# Substitutions in a minibinder against a HEAT repeat protein

The target is a HEAT repeat protein from Desulfobacter.

Target sequence: MKDHIFGNLIDWGSTLDTLHLLRDSATLDDHQEELIRLLRYDKNWRLREAAVEAAVTLRKPSIEMVNQIVQLIKRDDLYYNIRIMATEVLSTLLPVIMENKELNKNLVRVFINEANHEVSALLSSPVPPIFHDVLDITYEQIQKFAATV

Starting binder: MTEEELLEYFSYSSDESSISSLKEDLKELKEENGGEEILSIEIDKPEREPIELSPDKYQVPLEIKVQLKNGKIVYIFPNIVVDKEKLKELLQ

In silico complex, binder last:
């Protein structure tokens, strides 16, 4: 289990090439811990942006993946377009998580409740209108799913 | 441009938090490269739409090319808040 497929992130061009190859070959689901490493890499917004975009293609996102997406949404030190993209990715992955019967139901419930809390808190804070708009849409979706768990 | 010229370029248009973050990025870049001195710096034209945070305040993700004295080229990726006048300069 020593997956280092993205290598040294200082060589970001090579990392992007590998990411795009995995996305295009539909094998990214096997490398979610490495994708999370890209999401958490603070030194390069290009890598983070690309990783958020690629996460939308995951067929079986893990609970840890969607938890990390929620963490990106709440980070006020990030460029707002990345937070907006992460919110849109969360919206896309929500039904995939909820339809996956292999996931631990208690962990899904904890995730939904945490997502509900964090998005609700952001809607109560001063955020740019374009971020507020996407948060509103995602919040309605989260609330609908939260009612079913 | 030089490191000092880069910091001066943003000094009137950006808040102290943005300037401090930029200084830290340059410091870390040098530390990651054995303390190598910076020869020259070039700000690439922004490739993403700026986000208006409030009147006359725009958040811009930048890519800044740094050439070290040993010839190595490395990049930093600051997220900088600028005023409208500086934004126009960055876009040309």

All structures and binding effects described here are computed, not measured.

## Step 1: E63->Q

Incorporating E63->Q is predicted to boost affinity. On the binder's third strand, E63 forms a salt bridge with target R46, and glutamine replaces this with a hydrogen bond. A neutral amide of the same length may engage the arginine at a lower cost in desolvation. This design becomes the running best.

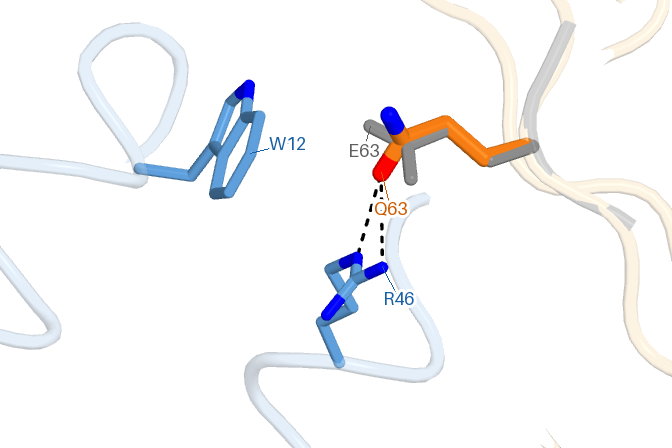
E63->Q beside target W12 and R46, with the old side chain gray, the new one orange and target residues blue. Here and below, any dashes link polar atoms that lie close in one sampled model; only those that persist from model to model count as bonds in the text.

## Step 2: Q63->W and N79->Y

With Q63->W and N79->Y in place, the binder is expected to bind far worse. W63 lies against target W12 and R46 but gives up the hydrogen bond. On strand 5, binder N79 touches only target Y79, whereas the new tyrosine also reaches target W45 and L78 and hydrogen-bonds to target R48. The added contacts do not explain the loss, though either ring may be too bulky. Neither is kept.

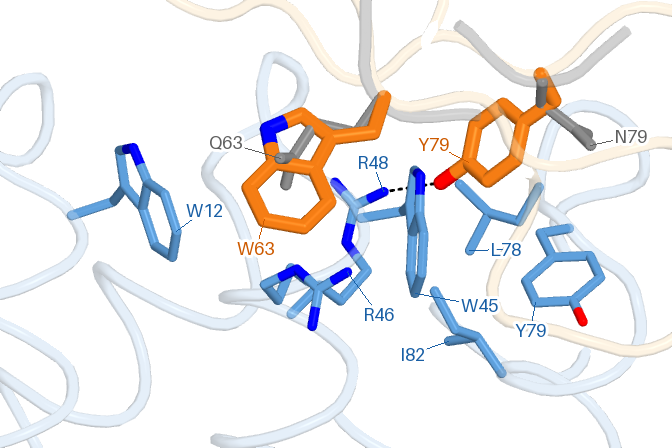
Q63->W and N79->Y among target residues including W12, W45, R46, R48, L78 and Y79.

## Step 3: I73->V, N79->I and K84->L

The modelled complex bearing I73->V, N79->I and K84->L is likely tighter than with the running best. Isoleucine extends the packing at binder position 79 from target Y79 to W45 and L78, a nonpolar patch that should suit it better than an amide. Positions 73 (strand 4) and 84 (helix 3) make no lasting target contact before or after. The new packing is a plausible cause, but it is not tested alone, and all three substitutions carry forward.

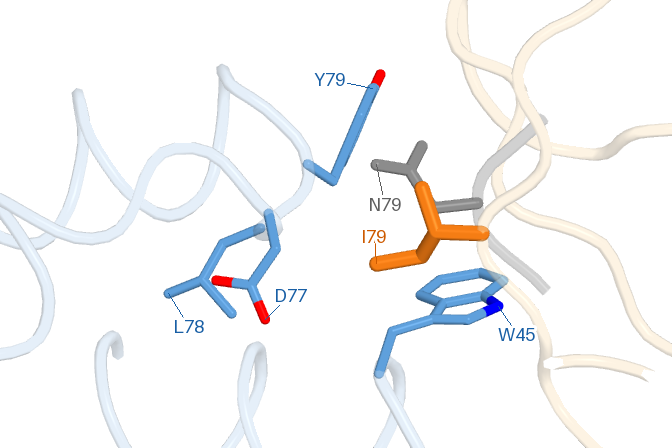
N79->I with target W45, D77, L78 and Y79.

## Step 4: Q59->E

Introducing Q59->E is predicted to leave affinity about the same. From strand 3, Q59 hydrogen-bonds to the backbone of target L78 and Y80 and rests on Y79. Glutamate keeps the Y79 and Y80 contacts but loses the bond to L78, and binder R48 comes off target Y79. These losses seem to cost little, but with no gain, Q59 stays.

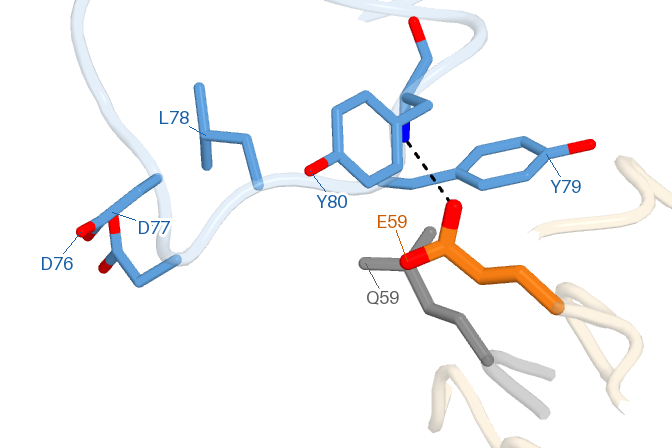
Q59->E alongside the target stretch from D76 to Y80.

## Step 5: R48->Y

With R48->Y, predicted binding is far weaker. In a binder loop, R48 lies against target W45 and Y79 and pairs with target E49, despite the like charge of target R46 nearby. Tyrosine still touches W45 and hydrogen-bonds to E49, but the salt bridge goes, and both this residue and binder I51 lose target Y79. The site probably favors a long, flexible cation, so R48 is retained.

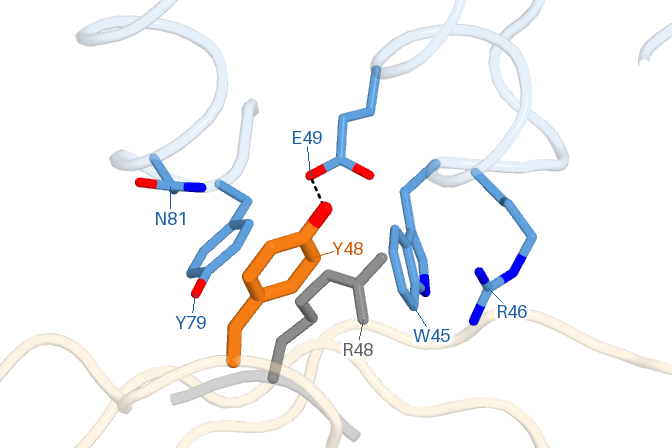
R48->Y with target W45, R46, E49, Y79 and N81.

## Step 6: R48->L, L53->G and Q63->D

The complex carrying R48->L, L53->G and Q63->D is computed to be far looser than with the running best. L48 has no stable hold on the target, glycine removes a strand 2 contact with target Y80, and D63 makes a salt bridge to target R46 in place of the hydrogen bond. Binder Q59 and F77 gain contacts, while binder E32, E47 and E49 lose their polar links to the target. The interface appears to shift, with no single substitution clearly responsible, and all are dropped.

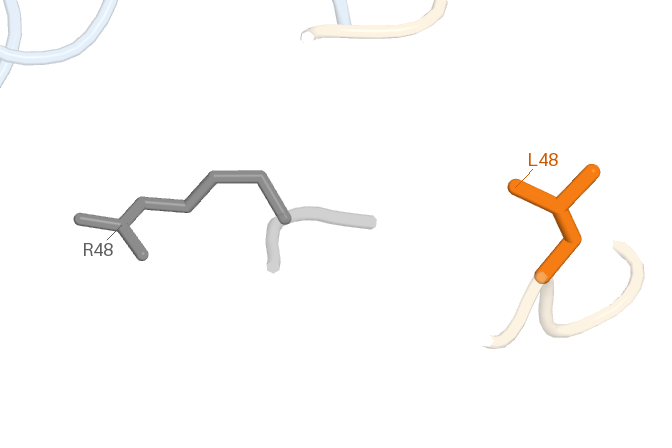
R48->L, with the old binder laid onto the new pose and no target residue near enough to draw.

## Step 7: R48->L and I79->R

Incorporating R48->L and I79->R is expected to reduce affinity sharply. The binder cannot be placed reliably, so its new contacts are unknown. Leucine cannot pair with target E49, and arginine would bring charge to the patch of target W45, L78 and Y79. Either could hurt, and the running best stands.

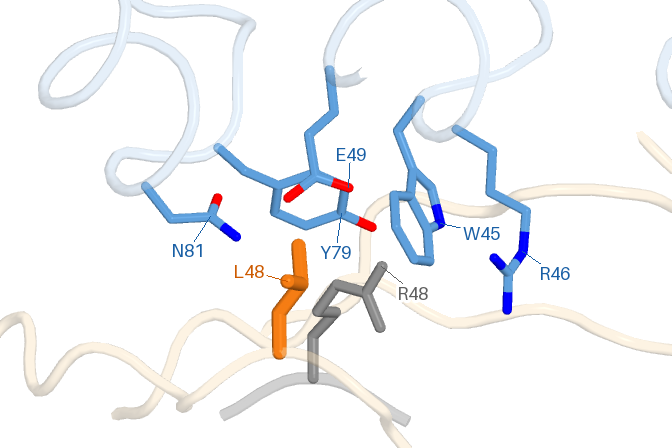
R48->L with target W45, R46, E49, Y79 and N81.

## Step 8: F77->A

With F77->A in place, the modelled binder plausibly binds worse. From its loop, F77 spans target W12, N44, W45 and R46. Alanine keeps N44 and W45 and gains a backbone hydrogen bond to W45, but no longer reaches W12 or R46. Binder E32 also loses its salt bridge to target K43. The ring's breadth seems to matter, and F77 stays.

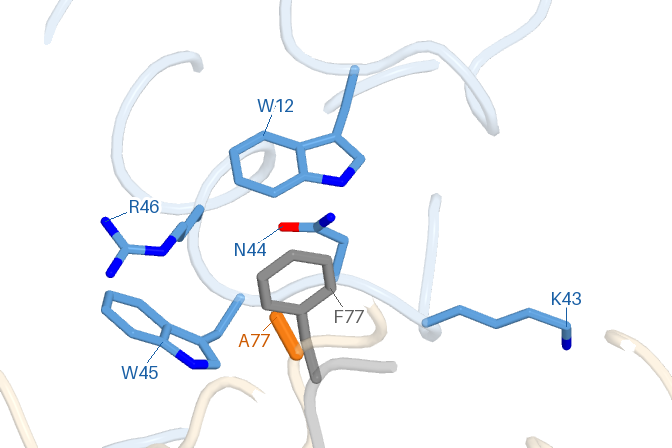
F77->A with target W12 and K43 through R46.

## Step 9: R48->L, Q63->D and I79->N

The predicted complex with R48->L, Q63->D and I79->N is much looser than with the running best. Its geometry is too uncertain to read contacts from. Chemically, the set removes the partner of target E49, puts a short acid where glutamine meets target R46, and makes a hydrophobic packing position polar. These effects cannot be separated, and nothing carries forward.

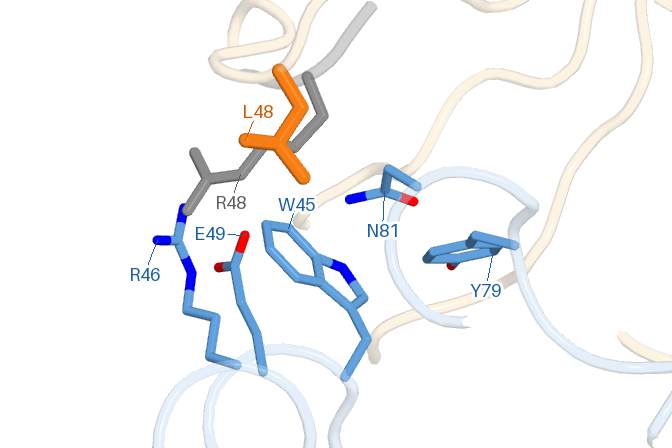
R48->L shown against target W45, R46, E49, Y79 and N81.

## Step 10: E47->K and F77->N

Introducing E47->K and F77->N is predicted to lower affinity greatly. Binder loop residue E47 pairs with target R46, so lysine leaves like charges side by side. N77 hydrogen-bonds to target N44 and the W45 backbone but loses W12. Target K43 meanwhile trades binder E32 for D25, and E32 bonds to target N8. Repulsion and lost aromatic packing may both contribute, and the pair is discarded.

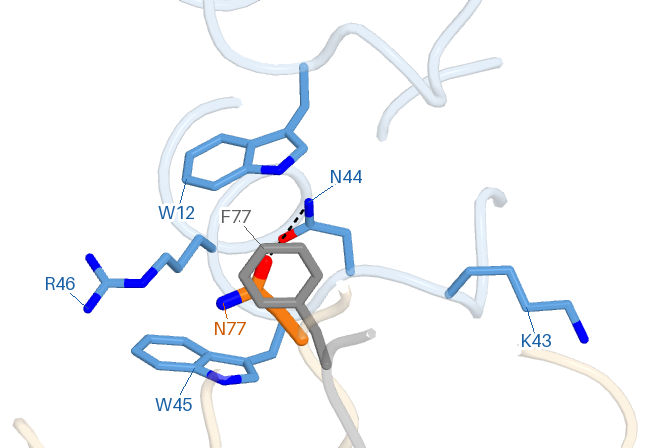
F77->N with target W12 and K43 through R46.

## Step 11: E32->N

With E32->N, the binder is expected to bind about as well as the running best. On helix 2, asparagine preserves the contact with target I10 and forfeits the salt bridge to K43. That ion pair apparently adds little, perhaps because water competes for it. E32 remains.

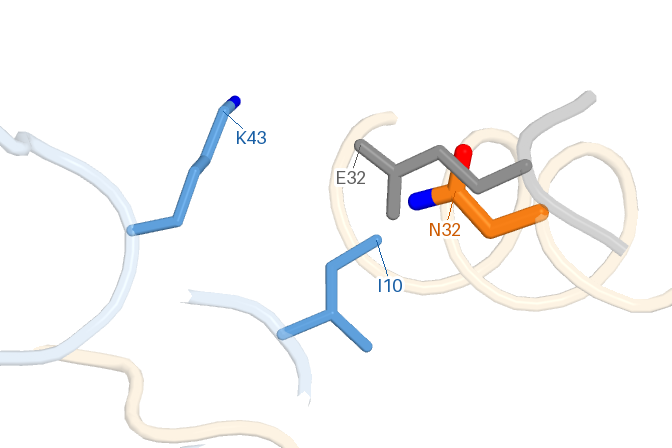
E32->N with target I10 and K43.

## Step 12: D25->E and D83->S

The computed complex bearing D25->E and D83->S is likely tighter than with the running best. Neither binder position, 25 on helix 2 or 83 in a loop, touches the target consistently before or after, so the contacts do not explain the gain. Both substitutions enter the running best.

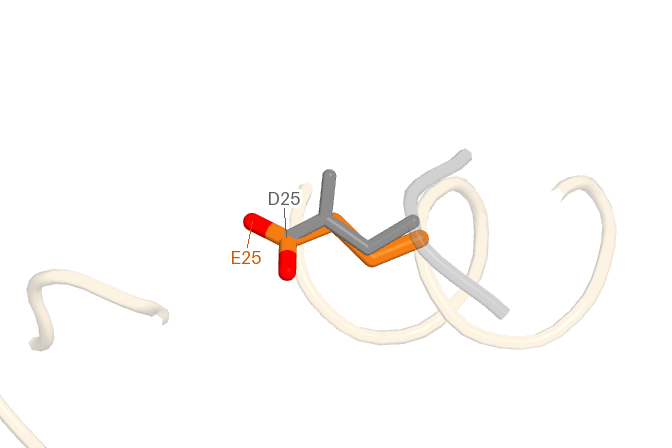
D25->E, with no target residue close enough to draw.

## Step 13: I51->Y

Incorporating I51->Y is predicted to reduce affinity. On strand 2, I51 sits against target Y79 and Y80, and tyrosine keeps both while adding target P128. The contacts give no clear reason for the loss, though a compact, branched side chain may fit these rings better. I51 is kept.

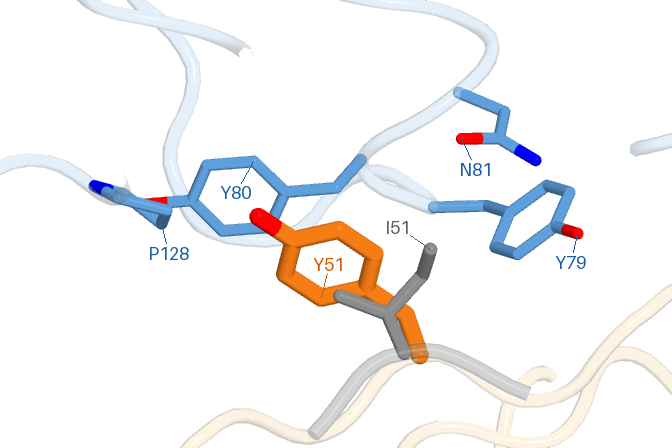
I51->Y with target Y79, Y80, N81 and P128.

## Step 14: F77->Y

With F77->Y in place, modelled binding is weaker. Tyrosine touches the same target residues as phenylalanine and adds a hydrogen bond to target W12. That bond may not repay the cost of stripping water from the hydroxyl, and F77 again stays.

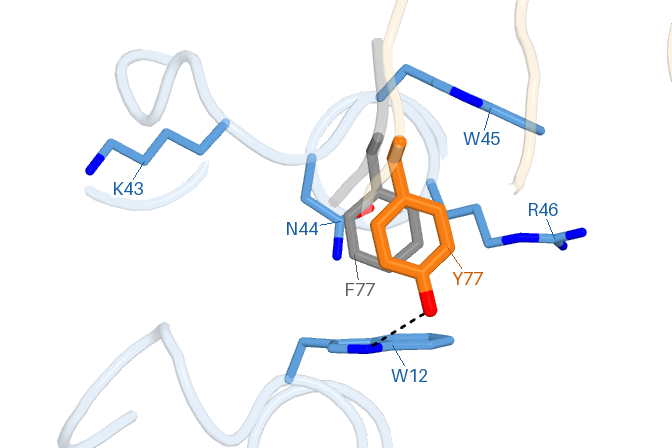
F77->Y with target W12 and K43 through R46.

## Step 15: Q63->I and F77->L

The complex with Q63->I and F77->L is expected to be far looser than with the running best. I63 exchanges the hydrogen bond to target R46 for packing against W45. L77 keeps the ring's neighbors and adds backbone hydrogen bonds to target K43 and W45. The missing amide, the missing flat ring or both could be responsible, and neither substitution is adopted.

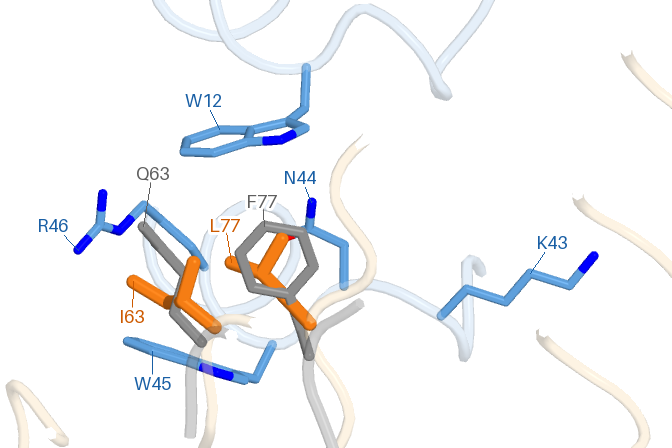
Q63->I and F77->L with target W12 and K43 through R46.

## The resulting design

The overall best carries D25->E, E63->Q, I73->V, N79->I, D83->S and K84->L. It is predicted to bind far better than the start, with a confidently modelled interface.

Final binder: MTEEELLEYFSYSSDESSISSLKEELKELKEENGGEEILSIEIDKPEREPIELSPDKYQVPLQIKVQLKNGKVVYIFPIIVVSLEKLKELLQ

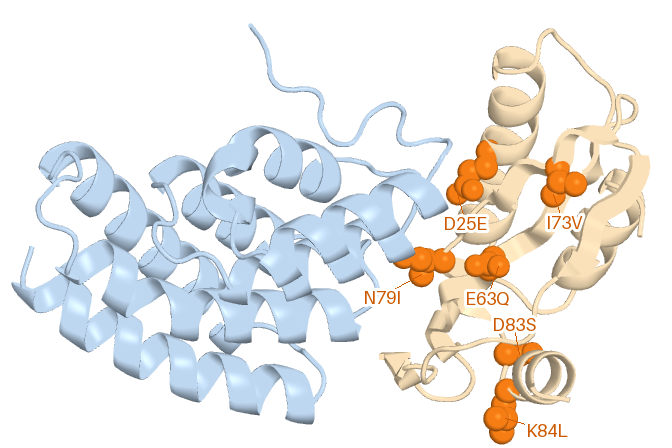
The whole final complex, with the target pale blue, the binder pale orange and side chains that differ from the start as orange spheres.

## What this target wants

The predictions favor a binder that covers target W12, W45, Y79 and Y80 with well-fitted nonpolar side chains. Binder position 77 does best with phenylalanine, and position 51 prefers isoleucine to tyrosine. Binder L53, P61 and I79 complete this surface, although none is tested alone.

Around that core, the models favor binder R48 reaching target E49, and a neutral Q63 meeting target R46. An acid at binder position 47 probably helps with R46 too, while positions 32 and 59 tolerate the polar replacements tried.

The predictions argue against removing binder R48 and against shrinking or hydroxylating F77. Less directly, they also disfavor bulky or charged residues at binder position 79, and nonpolar ones at 63. Extra contacts alone are a poor guide to predicted affinity.